Substitutions in a minibinder against a Paenibacillus LuxR-family regulator

The target was a LuxR-family transcriptional regulator from Paenibacillus, possibly a single domain of it.

Target sequence: MLSAHGLTQTEQTIVTKMADGLSNKEIAQELFLSEGTVKNYISDILGKLALRDRTQIAIFYWKQARP

Starting binder: SEVVKEFMDRLERAARRYFRVADEGDGSEEDVVELRRELRELIREMDEIVKRLKEMLENGEVRDEGVRREVEVRIIMAERIMRAFRRMIRRLNQ

A model of the two together, with the target as the first chain:
Amino acid sequence: MLSAHGLTQTEQTIVTKMADGLSNKEIAQELFLSEGTVKNYISDILGKLALRDRTQIAIFYWKQARP
Amino acid sequence: SEVVKEFMDRLERAARRYFRVADEGDGSEEDVVELRRELRELIREMDEIVKRLKEMLENGEVRDEGVRREVEVRIIMAERIMRAFRRMIRRLNQ
Repeated sequence: MLSAHGLTQTEQTIVTKMADGLSNKEIAQELFLSEGTVKNYISDILGKLALRDRTQIAIFYWKQARP
Repeated sequence: SEVVKEFMDRLERAARRYFRVADEGDGSEEDVVELRRELRELIREMDEIVKRLKEMLENGEVRDEGVRREVEVRIIMAERIMRAFRRMIRRLNQ
């Protein structure tokens, strides 16, 4: 669960959108945020998940598959 | 296994290339064409894997409940990745 890693609801939403292939610009548009704000969220998410880059976030999400 | 690890590495590299294009505008038109081809190829390979895994569950080849659940998880993961890659292809076409 993404919540078990300390991600907020907004952070969880951003992870899902990244895993769906949206760019930072597209995420910002959908959430009514600036690209800078989205980049800050991604930086926080990387820290919380102990991941190196945004591609690893997408892979991490895909691996959360449950029956 | 080493085969599964190599396949996962291919998925990761394709996703990384995609995000460089999508977030940074990095890549020539030829790079985008190659990326779309790789994403389509990975989707086909994953679809074949999913079909085989579903067949194994249906044909009684896997009886242990823990192993069956693990196979189900792999199917769900692969279907999620295929969906994401199809969306990536659509975005690259825009």

All structures and binding outcomes here were computed, and none was checked by experiment.

1. The first candidate combined F19W, E72K, I76V and A84L. In the starting binder, F19 lay against target G21, E72 grazed target P67, I76 covered target A65 and P67, and A84 met target W62. Given these substitutions, the candidate was expected to bind far worse than its parent. No reliable bound pose emerged, so no single change could be blamed, and all four were dropped.

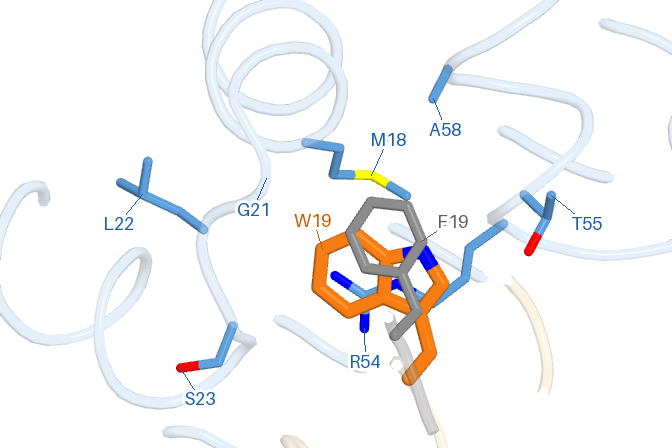
F19W, with the old side chain in gray, the new in orange, and target residues including M18, G21 and R54 in blue. Throughout, dashed lines are the polar contacts of just the one model drawn; some don't hold up in repeat predictions, and the text doesn't count them.

2. V73L lengthened a helix 3 residue that touched target A65 and P67. The binder was predicted to be about as able to bind as before. Leucine kept only the A65 contact, suggesting that extra bulk offered little here, and the parent stayed.

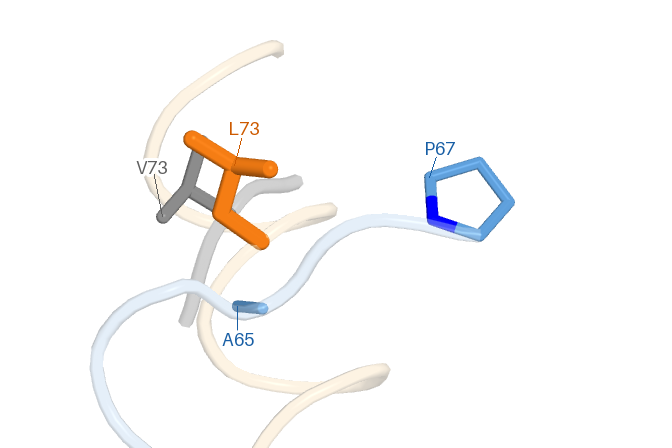
V73L beside target A65 and P67.

3. E24D shortened a helix 1 residue with no lasting target contact. Modelled binding held steady. Aspartate kept the charge and likewise stayed off the target, which probably explained the tie. It was not adopted.

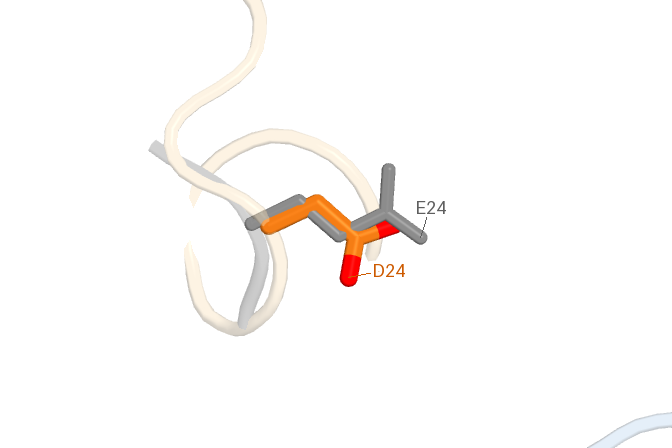
E24D, with no target residue close enough to show.

4. E12N and A15E changed helix 1, where E12 hydrogen-bonded to target Q56 and touched target I59, and A15 rested on target W62. The pair was a large step backward in predicted binding and was discarded. The binder could not be placed with confidence. Burying a charge against tryptophan may have been costly, though the two substitutions were not separated.

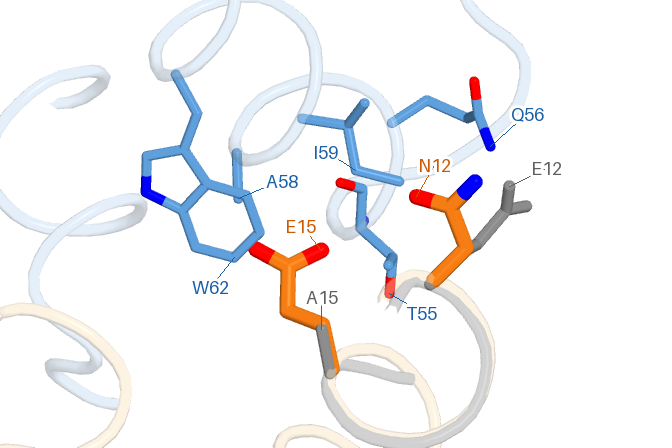
E12N and A15E laid onto the parent's pose, near target Q56, I59 and W62.

5. A15L, F19W, E72K and V73S came together. On the target, the old residues had met W62, G21, P67 (faintly), and A65 plus P67, respectively. With these in place, the binder was predicted to bind better, and it became the parent. L15 reached target T55 and W62, W19 lay against target M18 and R54, and K72 settled on target P67, while S73 only skimmed that end of the target. Binder E12 gained target T55, and binder R80 lost target Y61 and W62. Fuller hydrophobic packing from helix 1 plausibly helped, but no substitution was isolated. F19W and E72K, both present in candidate 1, were evidently tolerable in this company.

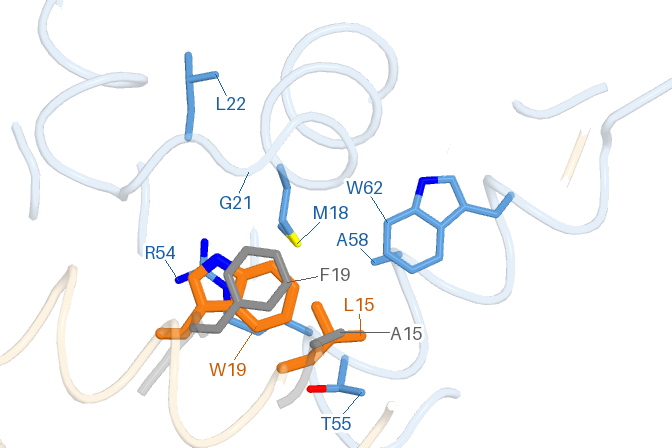
F19W and A15L among target M18, R54, T55 and W62.

6. This candidate carried D23S, R69Y, A84E and M88Y. Binder D23 had touched target S23 and N24, hydrogen-bonded to the N24 backbone and formed a salt bridge with target R54. R69 had brushed target P67, while A84 and M88 sat on target D20 and G21. The candidate was expected to fall far short of the parent and was dropped. It had no dependable pose. Possible causes included losing the salt bridge and putting glutamate beside the target's acidic D20.

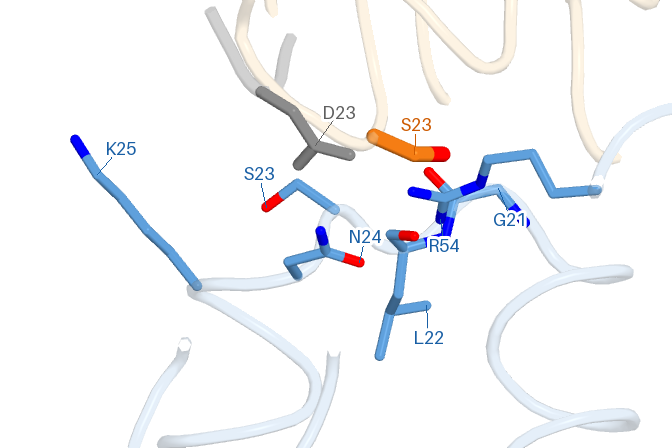
D23S laid onto the parent's pose, near target S23, N24 and R54.

7. A22L enlarged a helix 1 residue that just reached target S23. It left the binder's predicted ability to bind about the same and was not kept. Leucine made fuller contact with S23, but binder A84 lost target D20, perhaps offsetting the gain.

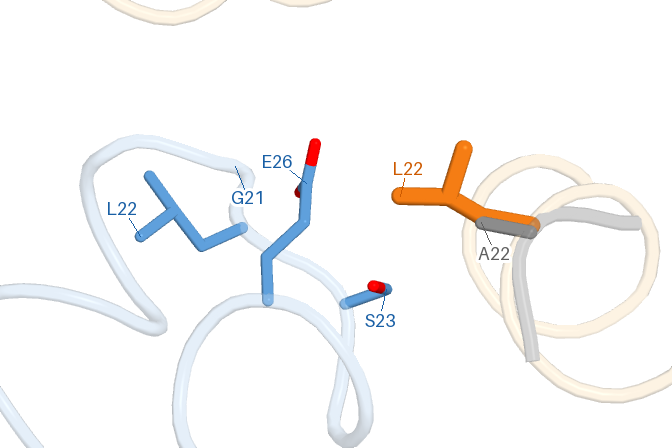
A22L beside target G21, L22, S23 and E26.

8. L11G removed a helix 1 side chain in light contact with target I59 and W62. Modelled binding loosened, so leucine stayed. Glycine made no steady contact, and its flexibility may also have destabilized the helix.

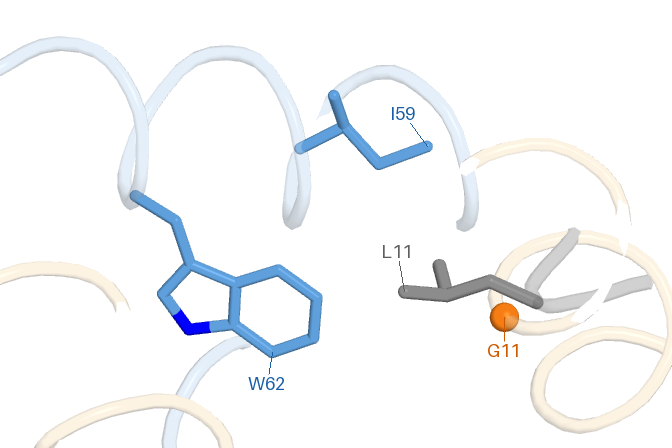
L11G near target I59 and W62.

9. L15Q and R91H were paired. L15 had packed against target T55 and W62, while R91 touched target L22 and formed a salt bridge with target E26. Predicted binding took a large step backward, and neither was kept. Q15 retained both neighbors, H91 hydrogen-bonded to E26, and binder R87 took over the salt bridge. However, binder R16 and W19 lost their packing against target T55 and M18, respectively. A polar amide probably suited leucine's site poorly, although H91 could have contributed.

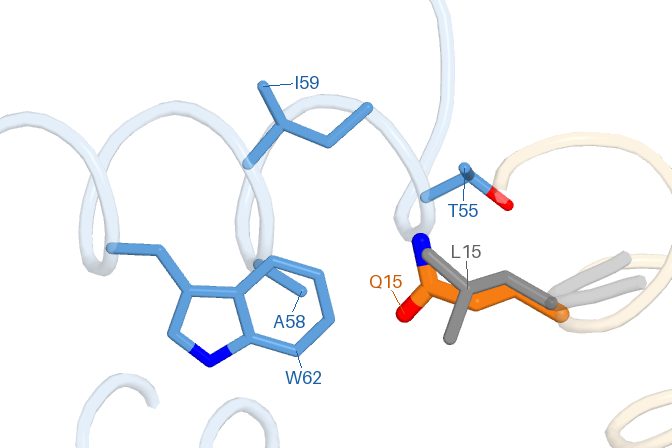
L15Q among target T55, A58, I59 and W62.

10. R69Y alone replaced the helix 3 arginine that grazed target P67. With tyrosine in place, predicted binding improved, making this the parent. Y69 lay against target R66 and P67, likely because a flat aromatic ring packs well on proline and on the stem of arginine.

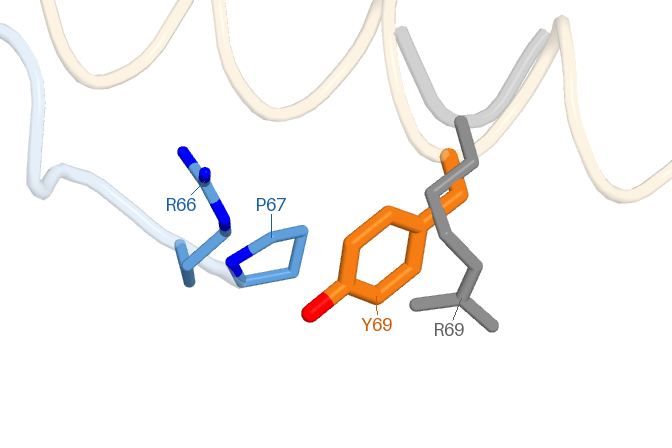
R69Y beside target R66 and P67.

11. I76L altered the helix 3 residue covering target A65 and P67. The candidate was expected to roughly equal the parent, which was retained. Leucine traded A65 for target R66, and binder A84 picked up target W62. The two similar hydrophobes seemed interchangeable.

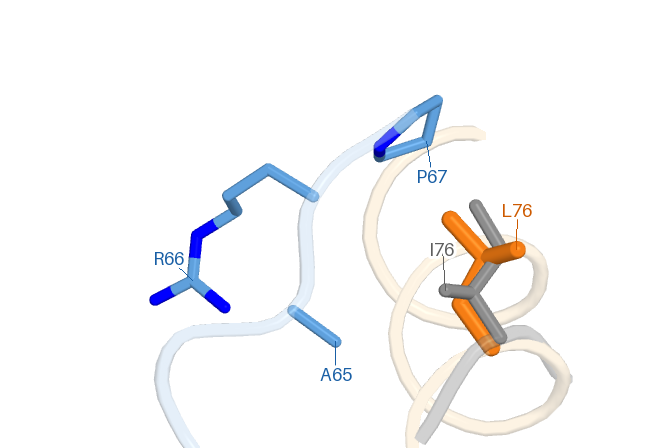
I76L beside target A65, R66 and P67.

12. E12M, D23W, I76T and M77E spanned both contacting helices. On the target, binder E12 had touched T55 and I59, and binder D23 had held S23, N24 and R54. I76 had covered target A65 and P67, and M77 target W62 and K63. Computed binding became far looser, and the set was rejected. No convincing pose remained to inspect, but losing the polar bonds of D23 or placing a charge against W62 could have contributed.

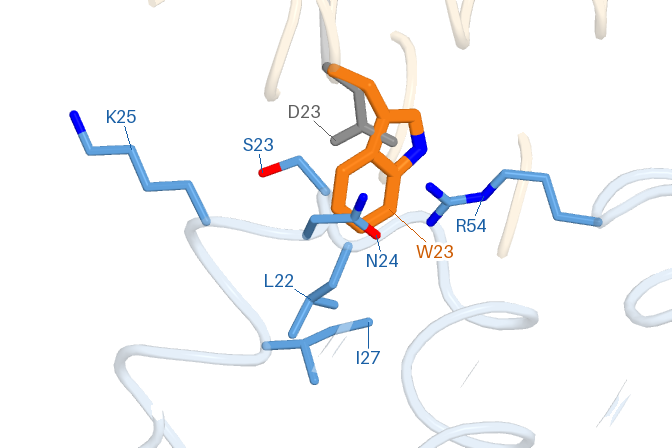
D23W laid onto the parent's pose, near target S23, N24 and R54.

13. V32I changed a helix 2 residue with no persistent target contact. The binder was predicted to remain about as able to bind, so valine stayed. Isoleucine did not engage the target either, presumably because this helix lay outside the interface.

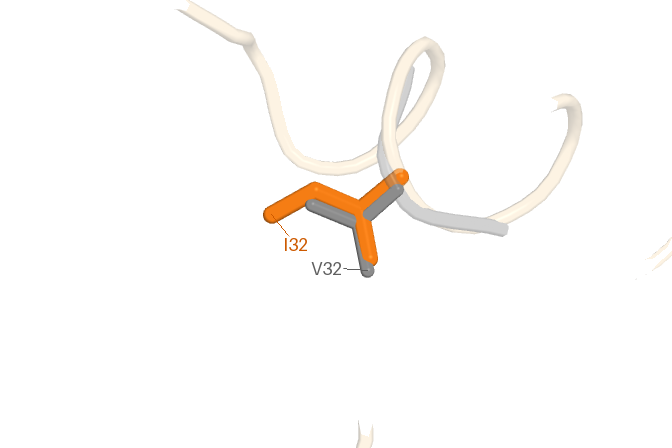
V32I, with no target residue near enough to draw.

14. V4A and R80L changed a helix 1 residue lacking steady contact and a helix 3 residue resting on target A65. Together they were a predicted improvement in binding, and both were carried forward. A4 stayed off the target, L80 only brushed target W62 and A65, and binder R83 gained a salt bridge to target D20. That bridge may have supplied the benefit, but neither substitution was tested alone.

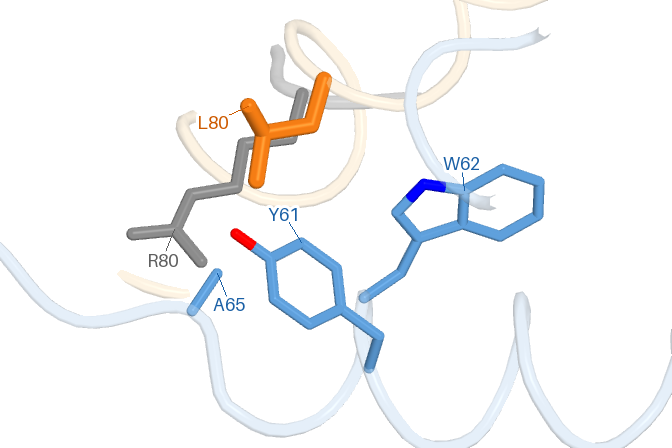
R80L near target Y61, W62 and A65.

15. L15N replaced the leucine against target T55 and W62. With asparagine in place, the binder was predicted to bind far worse, and leucine was kept. N15 hydrogen-bonded to T55 but lost W62, and binder L11 lost target I59. New contacts from binder W19 and R87 to the target's D20–S23 stretch did not compensate. As candidate 9 had suggested, this site seemed to need hydrophobic packing more than a hydrogen bond.

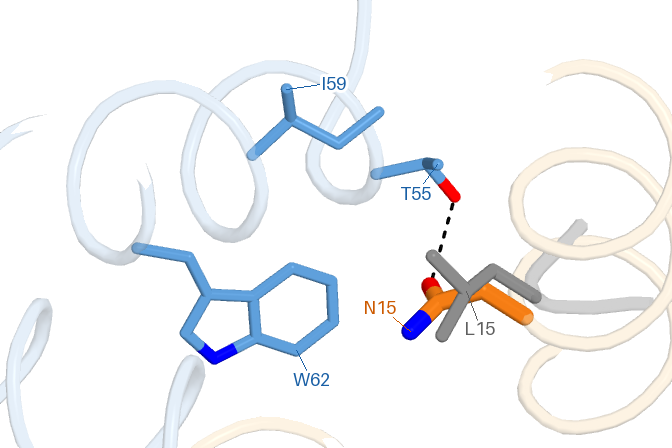
L15N among target T55, I59 and W62.

16. M77L changed the helix 3 residue lying on target W62 and K63. The candidate was expected to fall short of the parent and was set aside. Leucine kept both neighbors, and binder A84 and R87 gained contacts, but binder I76 lost target A65. The contacts did not clearly explain the result; flexible, unbranched methionine may simply have fitted better.

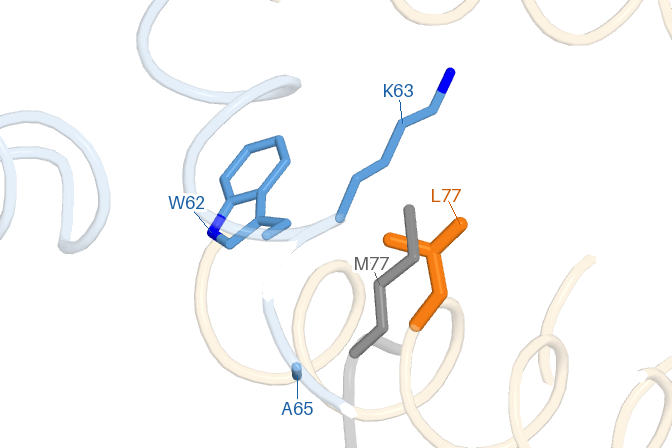
M77L beside target W62, K63 and A65.

17. K72L removed a helix 3 charge next to target P67. Predicted binding was left about the same, and lysine stayed. Leucine also rested on P67, suggesting that either hydrocarbon chain could serve.

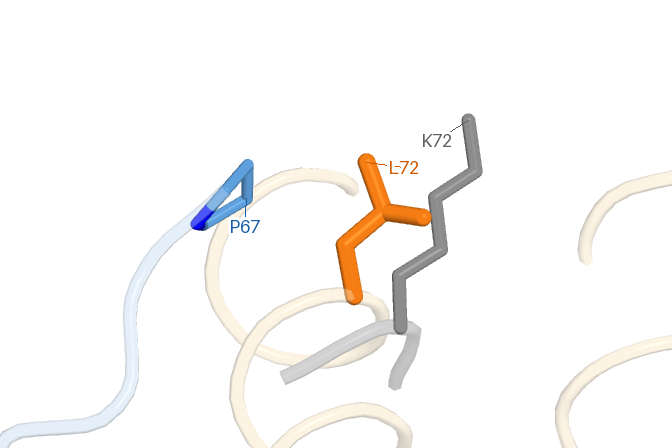
K72L beside target P67.

18. I76R put a charge where isoleucine covered target A65 and P67. Modelled binding stayed level, and the parent stood. Arginine touched target A65 and R66, perhaps packing with its stem while its charged tip remained in solvent.

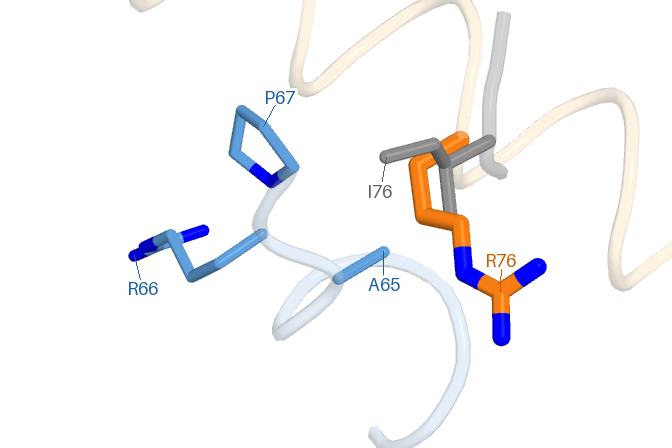
I76R beside target A65, R66 and P67.

19. D23V and F85T replaced the aspartate engaging target S23, N24 and R54 and a helix 3 phenylalanine skimming target W62. The pair was a step backward in predicted binding and was dropped. Neither new residue held a target contact. Binder Y18 lost its hydrogen bond to target G21, helix 1 lost packing on target T55 and I59, and binder R16 approached the like-charged target R52. New bonds from binder R87 to target D20 did not make up for this. Losing D23 plausibly loosened helix 1, though F85T could have shared the blame.

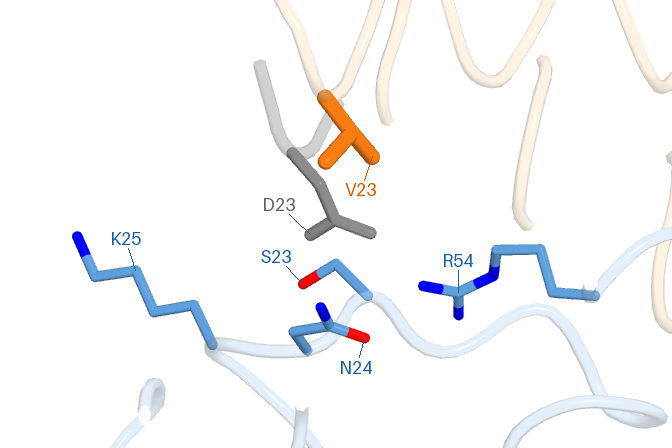
D23V near target S23, N24, K25 and R54.

The best design was candidate 14, which carried V4A, A15L, F19W, R69Y, E72K, V73S and R80L. It was predicted to bind far better than the start, with a confidently modelled interface.

Final binder: SEVAKEFMDRLERALRRYWRVADEGDGSEEDVVELRRELRELIREMDEIVKRLKEMLENGEVRDEGVRYEVKSRIIMAELIMRAFRRMIRRLNQ

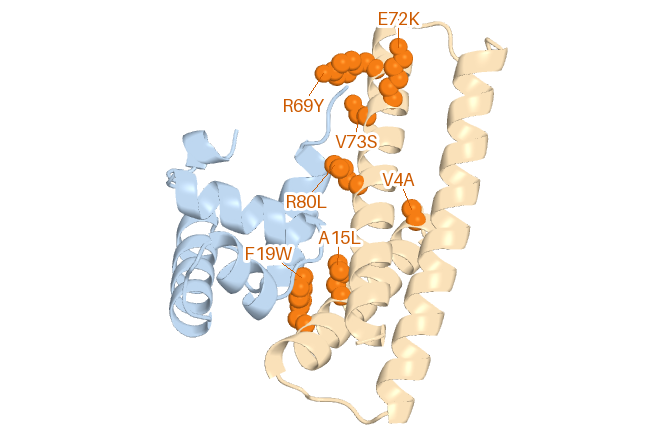
The final complex, with the target in pale blue, the binder in pale orange and the side chains changed from the start as orange spheres.

Overall, the predictions favored hydrophobic packing around target T55, I59 and W62. The clearest evidence was for binder L11, L15 and M77, each of which outperformed a single replacement, and binder E12 and I81 completed that patch. Further along helix 1, W19 covered target M18 and R54, R16 paired with target D53, Y18 bonded to the target's G21 backbone, and acidic D23 held target N24 and R54. On helix 3, tyrosine at 69 was favored against target R66 and P67, while binder R83, A84, R87 and M88 lined target D20 to L22. Binder positions 72 and 76 accepted both aliphatic and long, positively charged side chains.

The predictions argued against polar or charged residues at binder position 15, glycine at 11 and leucine at 77. Every candidate replacing binder D23 or A84 also fared worse, although always alongside other substitutions, so keeping those two was the cautious reading.